# Mutating a helical minibinder against a DinB-like protein

The starting design was a 73-residue minibinder that laid two helices and their connecting loop against a mostly helical face of its target, a DinB-like domain-containing protein from Cytophagales. All structures and binding outcomes described here were computed, and none was measured in an experiment.

Target sequence: MSLKSASTDILMQLAEVVGQLTDAEYARPLPVLSGNTIGKHVRHILEFYELLVYSAEAAQQRDAAQRSAAQRDAAQLNYDRRQRDLRLEVESDEALRRIGSIDRAIQLLDLNQCLHLEADLSIAGAKTIQIPSSFARELLYNIEHAIHHMALIQVAVRSDFPAVVLPLHFGVAYSTVQHQSH

Starting design: SRKEELERELERLEKRRQEIREKLPELAKEMRKKPGDEELYEEMLELFKELRKVRKRLDATEKEWKEVVEEEQ

Predicted complex (target, then binder):
């Protein structure tokens, strides 16, 4: 299984679950989630993915326009500075459209595309750090990040929406599935 | 009777819900074979829209059925 196909698998599992929920269920505050909603967890997944896609697309376009290696800069990627889009939290149809757009965009991006990860540190005198990275490394991070939120969505679905059919191993890391199979 | 009409409608809606629930995993399997395929994804979105519509009609029909049954004592 390639990294891009693993990403598609995770995104399609997410779409299968989201597509079975009404907008009311998608946006319902749940005690099992400490008052949060399934939509809030989905929004967090999608905003991270979209920021990655946007940054990688910008970097790929800039590098294609420049021929000098010394003039190429890695695109800045800072997950702490993502834009909030509250439609993703309350409109399941919008979330579903965005899942499809993200998956299509990922298929067109180069896994070897260089990126620059920027993180804001919380210390006296606010500080940012910058770490070299790649689209492949950040895609792997997004897969793992998505699985974490999907584990919480699984708990919510089992608790409050038993009519929703969960894909096999929804919200379970690939390494955990391999271990349980043995 | 109205009760019998509602029961037939409930049965029809439940059958359609089950048909969609069986078809969705097959489409998801096809999506994994064709990552990024827009037409296939749109087909899956249309089934999701139908499923939500069917569920909404089930809720409304069940509510009316309960009211009719309560009137009959």
């Amino acid at each position: 299984m390639s990294l891009k196909s693993a990403s598609t698998d995770i995104l399609m599992q997410l779409a299968e679950v989201v597509g079975q929920l009404t907008d009311a269920e998608y946006a319902r505050p749940l005690p099992v989630l400490s008052g949060n909603t399934i939509g809030k967890h989905v929004r967090h997944i999608l905003e991270f993915y979209e920021l990655l896609v946007y940054s990688a697309e910008a970097a790929q376009q800039r590098d294609a326009a420049q021929r000098s290696a010394a003039q190429r800069d890695a695109a800045q990627l800072n997950y702490d500075r993502r834009q909030r889009d509250l439609r993703l939290e309350v409109e399941s149809d919008e979330a579903l459209r965005r899942i499809g757009s993200i998956d299509r965009a990922i298929q067109l991006l180069d896994l070897n595309q260089c990126l620059h990860l920027e993180a804001d540190l919380s210390i006296a005198g606010a500080k940012t750090i910058q770490i070299p990275s790649s689209f492949a490394r950040e895609l792997l991070y997004n897969i793992e990040h998505a699985i974490h939120h999907m584990a919480l969505i699984q708990v919510a679905v089992r608790s409050d929406f038993p009519a929703v059919v969960l894909p096999l191993h929804f919200g379970v890391a690939y390494s955990t599935v391999q271990h349980q199979s043995h | 009777s109205r009760k019998e009409e509602l029961e037939r409608e409930l049965e029809r809606l439940e059958k359609r819900r089950q048909e969609i629930r069986e078809k969705l995993p097959e489409l998801a399997k096809e999506m994994r074979k064709k990552p990024g395929d827009e037409e296939l994804y749109e087909e899956m979105l249309e089934l999701f829209k139908e499923l939500r519509k069917v569920r909404k009609r089930l809720d409304a029909t069940e509510k009316e059925w309960k009211e009719v049954v309560e009137e009959e004592q």

The binder's second helix set Tyr41, Leu45 and Phe48 around target Leu96, while its Arg52 and Arg55 paired with target Asp93 and Glu25. From the first helix, Arg32 reached target Asp9 and Glu16, and the loop rested near target Asp103 and Gln107. Each variant was made from, and compared with, the best design up to that point, called the parent sequence.

## p.Arg21Pro/p.Arg55Glu

Binder Arg21, in the first helix, hydrogen-bonded to the backbone of target Ala163 and touched Val165. Binder Arg55 bonded to the backbone of target Gln20 and formed a salt bridge with Glu25. Replacing them with proline and glutamate was predicted to diminish binding.

Pro21 kept only the Val165 contact, and Glu55 merely grazed target Gln20 and Thr22. Lost hydrogen bonds, a proline straining the helix and an acid near Glu25 could each have contributed.

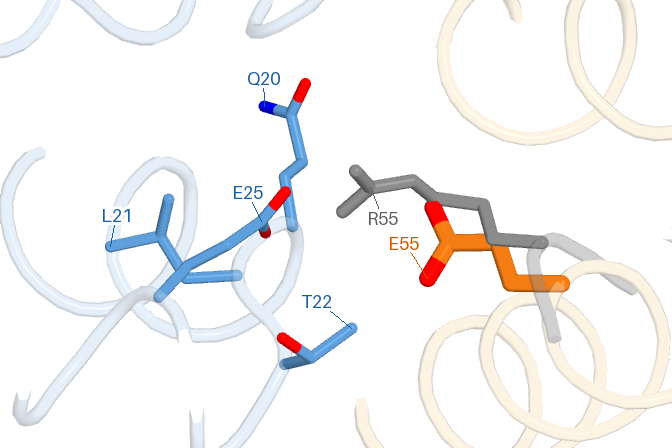
The p.Arg55Glu site, with the old side chain in gray, the new one in orange, and target Gln20, Leu21, Thr22 and Glu25 in blue. These views use one predicted model apiece and draw its polar contacts as dashes; a bond that most other predictions lack is treated as absent in the text.

## p.Glu38Tyr/p.Arg55Pro

In the binder's second helix, Glu38, which lay against target Arg104, became tyrosine, and Arg55, the partner of target Gln20 and Glu25, became proline. Predicted binding diminished.

Tyr38 touched target Gly100 as well as Arg104, but Pro55 made no lasting contact. The loss of the arginine's bonds, or distortion of the helix, may have outweighed any gain.

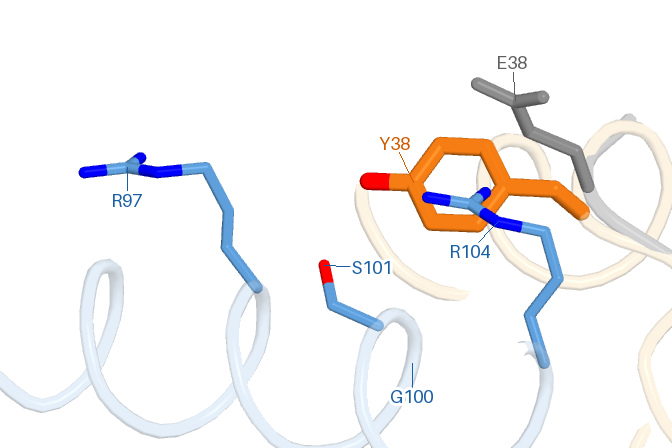
The p.Glu38Tyr site beside target Arg97, Gly100, Ser101 and Arg104.

## p.Arg17Gln/p.Asp59Ser

Neither Arg17 in the binder's first helix nor Asp59 in its second had a steady partner on the target. Changing them to glutamine and serine was predicted to boost binding, and this variant became the parent sequence.

The new residues made no steady contact either, although binder Arg32 now packed against target Asp9, and binder Met44 against target Met12. The contacts offered no direct explanation, and neither mutation could be credited alone.

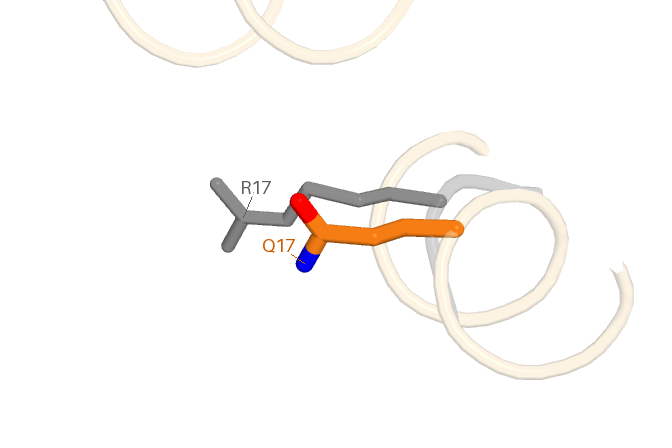
The p.Arg17Gln site, with no target residue near enough to be drawn.

## p.Arg21Met/p.Tyr41Phe

Binder Arg21 contacted target Ala163 and Val165, while binder Tyr41 covered target Met12, Ala15, Leu96 and Gly100 and hydrogen-bonded to the Leu96 backbone. Together, methionine and phenylalanine were predicted to diminish binding.

Met21 still met Val165, and Phe41 lay against target Met12, Leu96, Ile99 and Gly100. Both bonds to the target backbone had gone, suggesting that nonpolar contact alone was an incomplete substitute.

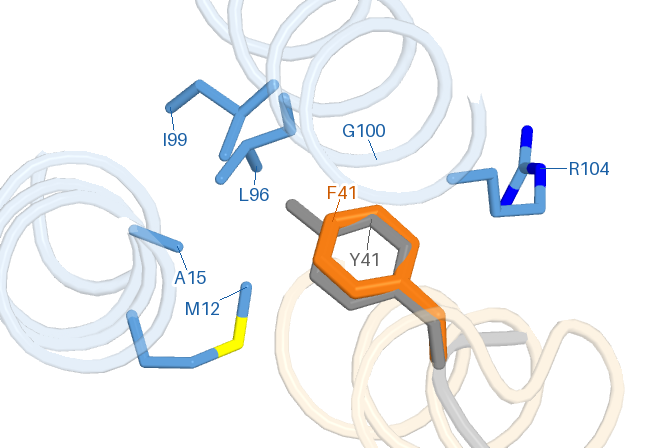
The p.Tyr41Phe site among target Met12, Ala15, Leu96, Ile99 and Gly100.

## p.Phe48Leu/p.Arg55Ala

Leucine replaced binder Phe48, whose ring spanned target Ala15, Glu16, Gly19 and Leu96, and alanine replaced binder Arg55, which held target Gln20 and Glu25. The pair was predicted to diminish binding sharply.

Leu48 touched target Glu16, Gly19 and Gln20 but missed Ala15 and Leu96, and Ala55 had no stable partner. Binder Arg32 also lost its bridge to Glu16. Either mutation, or both, could have done the damage.

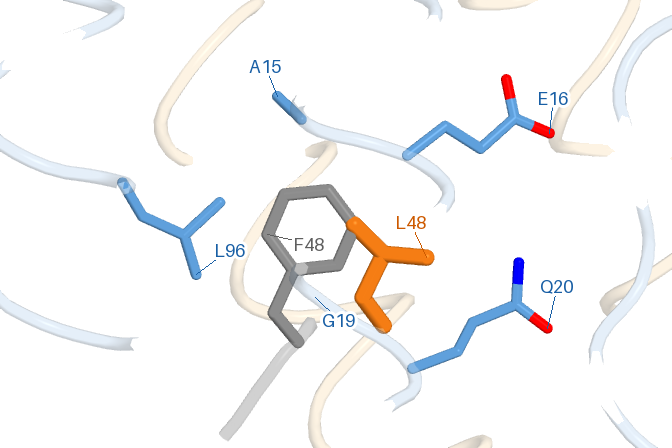
The p.Phe48Leu site facing target Ala15, Glu16, Gly19, Gln20 and Leu96.

## p.Leu45Phe

Leu45, in the binder's second helix, rested on target Leu96. Enlarging it to phenylalanine diminished predicted binding.

The ring kept Leu96 and added target Arg97, but binder Ala28 lost touch with target Glu16. The extra bulk may have disturbed how the two helices sat.

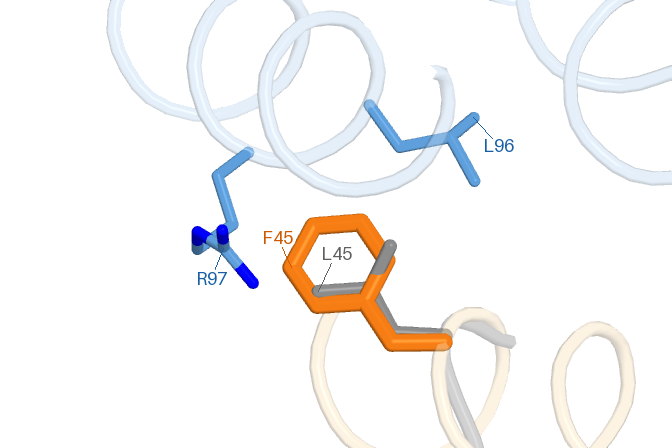
The p.Leu45Phe site next to target Leu96 and Arg97.

## p.Arg52Ser

Binder Arg52 formed a salt bridge with target Asp93, hydrogen-bonded to the Gly19 backbone and lay along Gly19 and Leu21. With serine in its place, predicted binding was greatly diminished.

Ser52 had no persistent contact. A short, neutral side chain presumably could neither span the gap nor complement the acid.

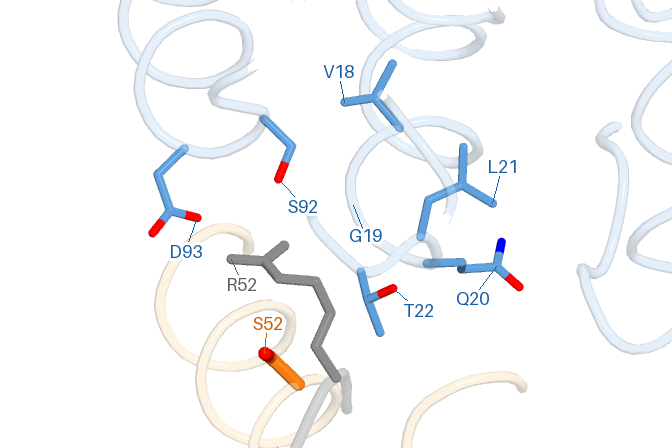
The p.Arg52Ser site with target residues including Gly19, Leu21, Ser92 and Asp93.

## p.Phe48Lys

The binder's Phe48 ring, lying over target Ala15, Glu16, Gly19 and Leu96, was exchanged for lysine. This was predicted to diminish binding by a wide margin.

Lys48 touched target Gly19, Ser92 and Leu96 and hydrogen-bonded to Ser92 and the Leu21 backbone, while binder Tyr41 stopped packing against Ala15 and Leu96. The new polar bonds apparently could not repay the loss of a broad nonpolar surface.

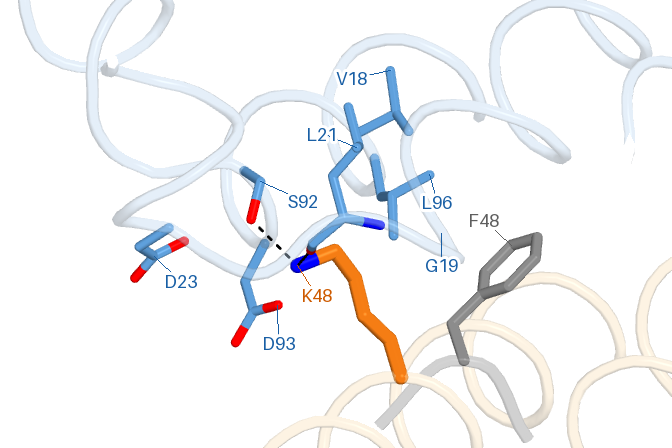
The p.Phe48Lys site with target residues including Gly19, Leu21, Ser92 and Leu96.

## p.Phe48Asn

The same binder ring, bridging target Leu96 and the helix bearing Ala15 and Gly19, became a small, neutral amide. Asparagine was predicted to diminish binding severely.

Asn48 reached only Gly19, and binder Tyr41 lost Ala15. Glycine leaves a flat patch on a helix, which an aromatic ring probably covered better than either polar replacement did.

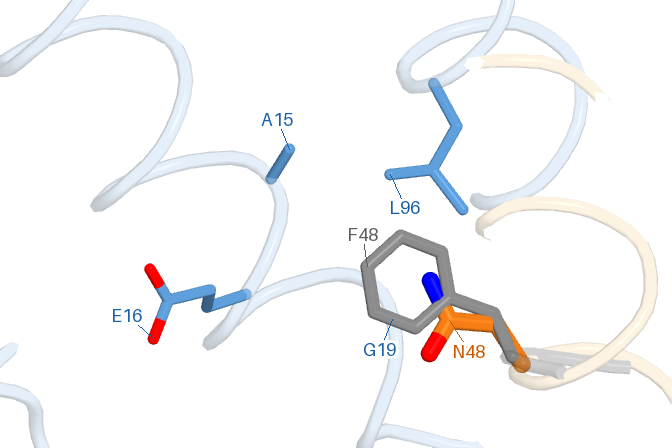
The p.Phe48Asn site opposite target Ala15, Glu16, Gly19 and Leu96.

## p.Pro35Leu

Pro35, in the binder's loop, touched target Thr8 and Gln107. Leucine left predicted binding about the same and was not carried forward.

Leu35 kept both partners and added target Ser5, but the backbone of binder Gly36 lost its hydrogen bond to target Asp103. The gain and the loss may have cancelled.

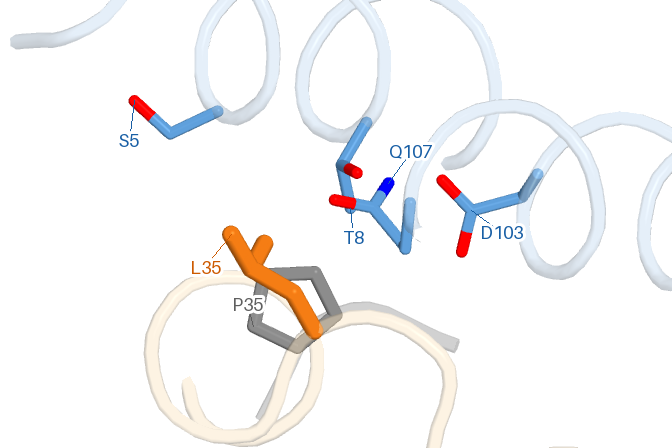
The p.Pro35Leu site near target Ser5, Thr8, Asp103 and Gln107.

## p.Arg52Lys

Lysine replaced binder Arg52, which engaged target Gly19, Leu21 and Asp93. Binding was predicted to be essentially unchanged, and the parent sequence kept arginine.

Lys52 preserved the Asp93 salt bridge and traded the other contacts for a hydrogen bond to target Ser92. Set beside the serine result, this suggested that a long, positively charged side chain mattered more than the particular hydrogen bond.

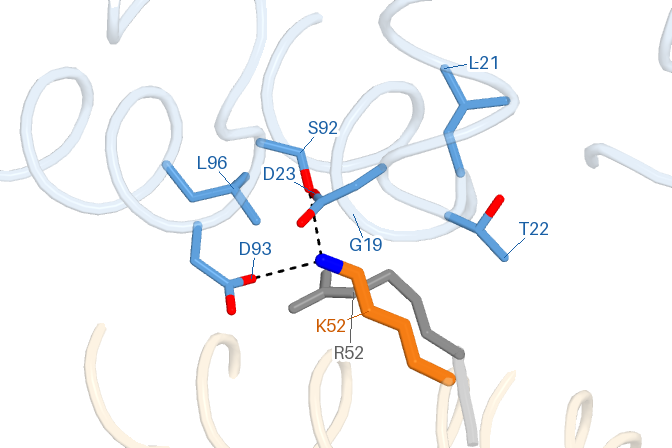
The p.Arg52Lys site with target residues including Gly19, Leu21, Ser92 and Asp93.

## p.Arg21Leu/p.Phe48Thr

Binder Arg21, which met target Ala163 and Val165, became leucine, and binder Phe48, over target Ala15, Glu16, Gly19 and Leu96, became threonine. The combination was predicted to diminish binding.

Leu21 retained only Val165, and Thr48 touched target Glu16, Gly19 and Q20's side of the patch without reaching Leu96. Binder Lys49 gained a bridge to target Asp93, and binder Arg55 a bond to Ala163. These may explain why the loss was milder than in the other Phe48 variants, though the paired mutation left that uncertain.

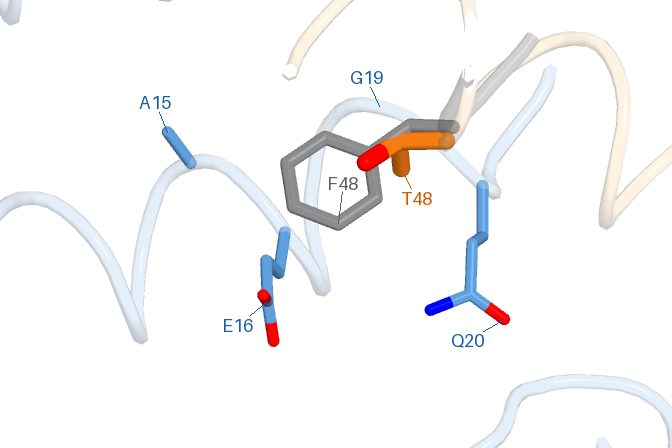
The p.Phe48Thr site by target Ala15, Glu16, Gly19 and Gln20, with the old binder laid onto the new pose.

## p.Leu45Gln

Binder Leu45, in contact with target Leu96, was changed to glutamine, which is similar in size but polar. Predicted binding diminished steeply.

The complex could not be modelled with confidence, so no new contacts could be assigned. With the phenylalanine result, this hinted that the position needed both nonpolar character and moderate size.

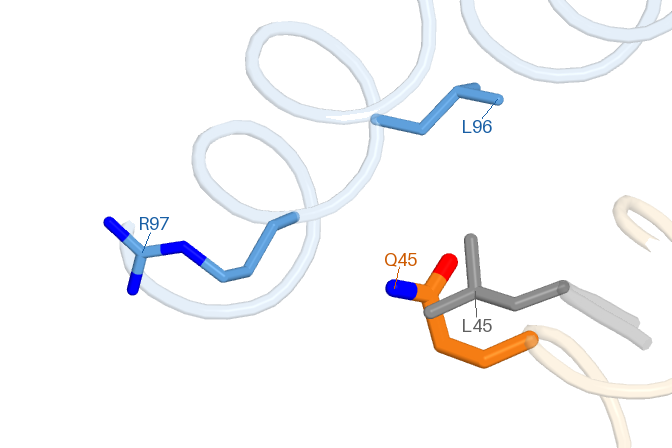
The p.Leu45Gln site with target Leu96 and Arg97.

## p.Pro25Ile/p.Ser59Lys

Pro25, in the binder's first helix, only brushed target Glu16, and binder Ser59 had no regular partner. Isoleucine and lysine made little difference to predicted binding and were not kept.

Ile25 made no steady contact, and Lys59 sat near the like charge of target Arg28. Contacts elsewhere were both gained and lost, perhaps evening out.

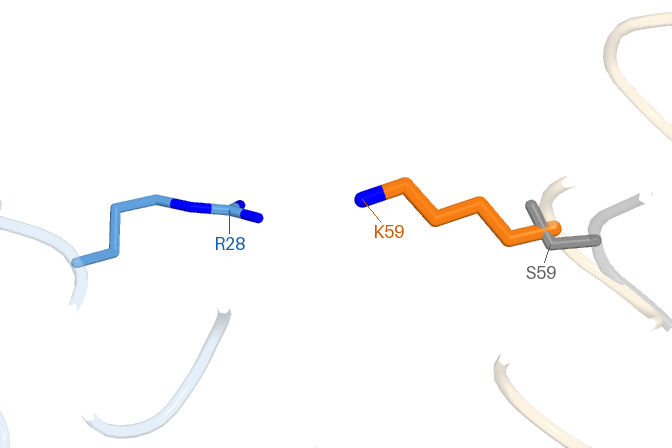
The p.Ser59Lys site near target Arg28.

## p.Ala28Asn

Ala28, in the binder's first helix, lay against target Glu16. With asparagine there, predicted binding held roughly level, so the parent sequence stood.

Asn28 hydrogen-bonded to Glu16, but binder Arg32 lost its salt bridge to that same acid. One polar interaction seemed to have displaced another.

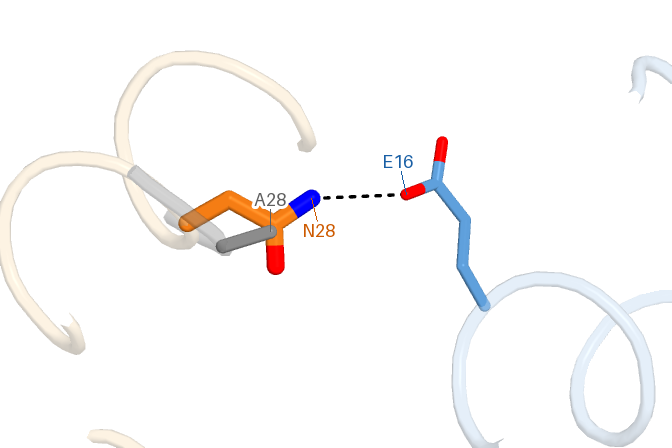
The p.Ala28Asn site beside target Glu16.

## p.Tyr41Asn

Binder Tyr41 packed among target Met12, Ala15, Leu96 and Gly100 and bonded to the Leu96 backbone. Shortening it to asparagine was predicted to diminish binding greatly.

Asn41 only skimmed target Gly100 and Arg104. Although an amide can form hydrogen bonds, it probably lacked both the reach and the surface of tyrosine.

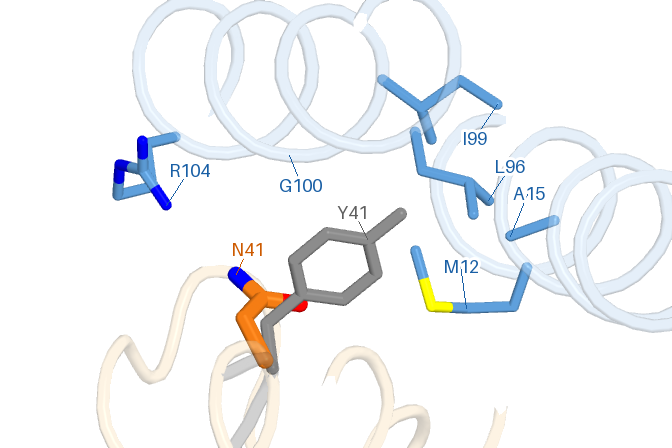
The p.Tyr41Asn site among target Met12, Ala15, Leu96, Gly100 and Arg104.

## p.Met31Tyr

Met31, in the binder's first helix, touched only target Met12. Tyrosine was predicted to boost binding, and the variant became the new parent sequence.

Tyr31 packed against target Thr8, Met12 and Asp103 and hydrogen-bonded to Asp103. Binder Arg32 also gained contact with Met12, although a few other packing contacts lapsed. The ring and its hydroxyl likely helped by engaging two target helices at once.

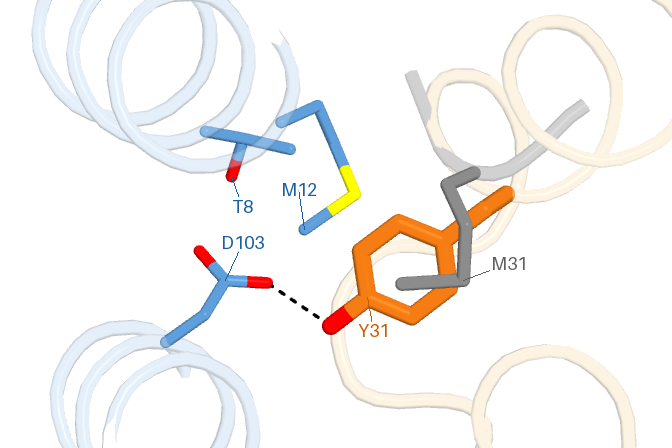
The p.Met31Tyr site with target Thr8, Met12 and Asp103.

## p.Arg52Glu

In this parent sequence, binder Arg52 ran along target Gly19 to Thr22, bonding to the Gly19 backbone and pairing with Asp93. Reversing its charge was predicted to diminish binding drastically.

The binder shifted, and Glu52 formed a salt bridge with target Arg97. Repulsion from Asp93 was a plausible cause, consistent with lysine being tolerated where serine was not.

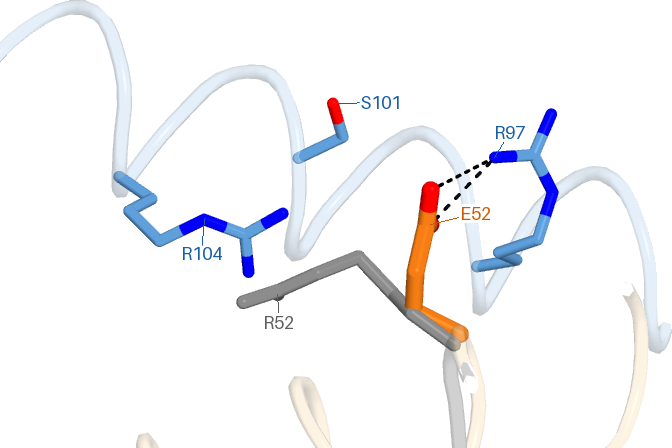
The p.Arg52Glu site with target Arg97, Ser101 and Arg104, with the old binder laid onto the new pose.

## The resulting design

The best design carried p.Arg17Gln/p.Met31Tyr/p.Asp59Ser. Together these mutations were predicted to boost binding greatly over the start, with a confidently modelled interface.

Final sequence: SRKEELERELERLEKRQQEIREKLPELAKEYRKKPGDEELYEEMLELFKELRKVRKRLSATEKEWKEVVEEEQ

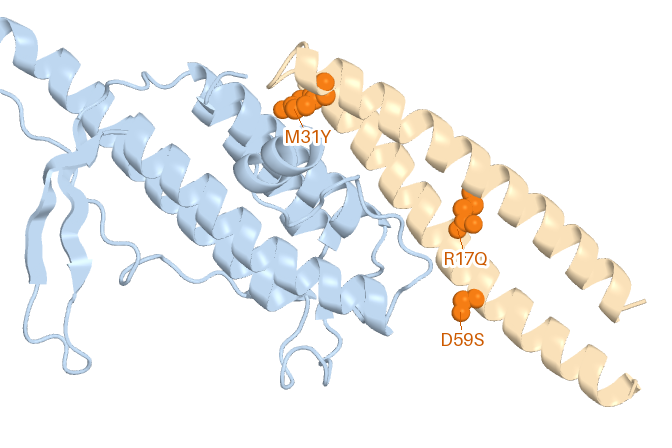
The whole final complex, with the target in pale blue, the binder in pale orange and the side chains that differ from the start as orange spheres.

## What this target wants from a binder

The predictions favored a nonpolar core around target Leu96, built from binder Tyr41, Leu45 and Phe48: aromatic rings at 41 and 48, with a medium-sized aliphatic side chain between them. Beside this core, they favored arginine or lysine at binder position 52 to meet target Asp93, and tyrosine at 31 to cover target Met12 and bond to Asp103. Binder Arg21 and Arg55 seemed worth keeping, although they were changed only alongside other mutations. Gln17 and Ser59 were favored as a pair, for unclear reasons, while binder positions 25, 28 and 35 tolerated the replacements tried.

The predictions argued against polar or smaller replacements in the binder's core, extra bulk at 45, and a short or acidic side chain at 52.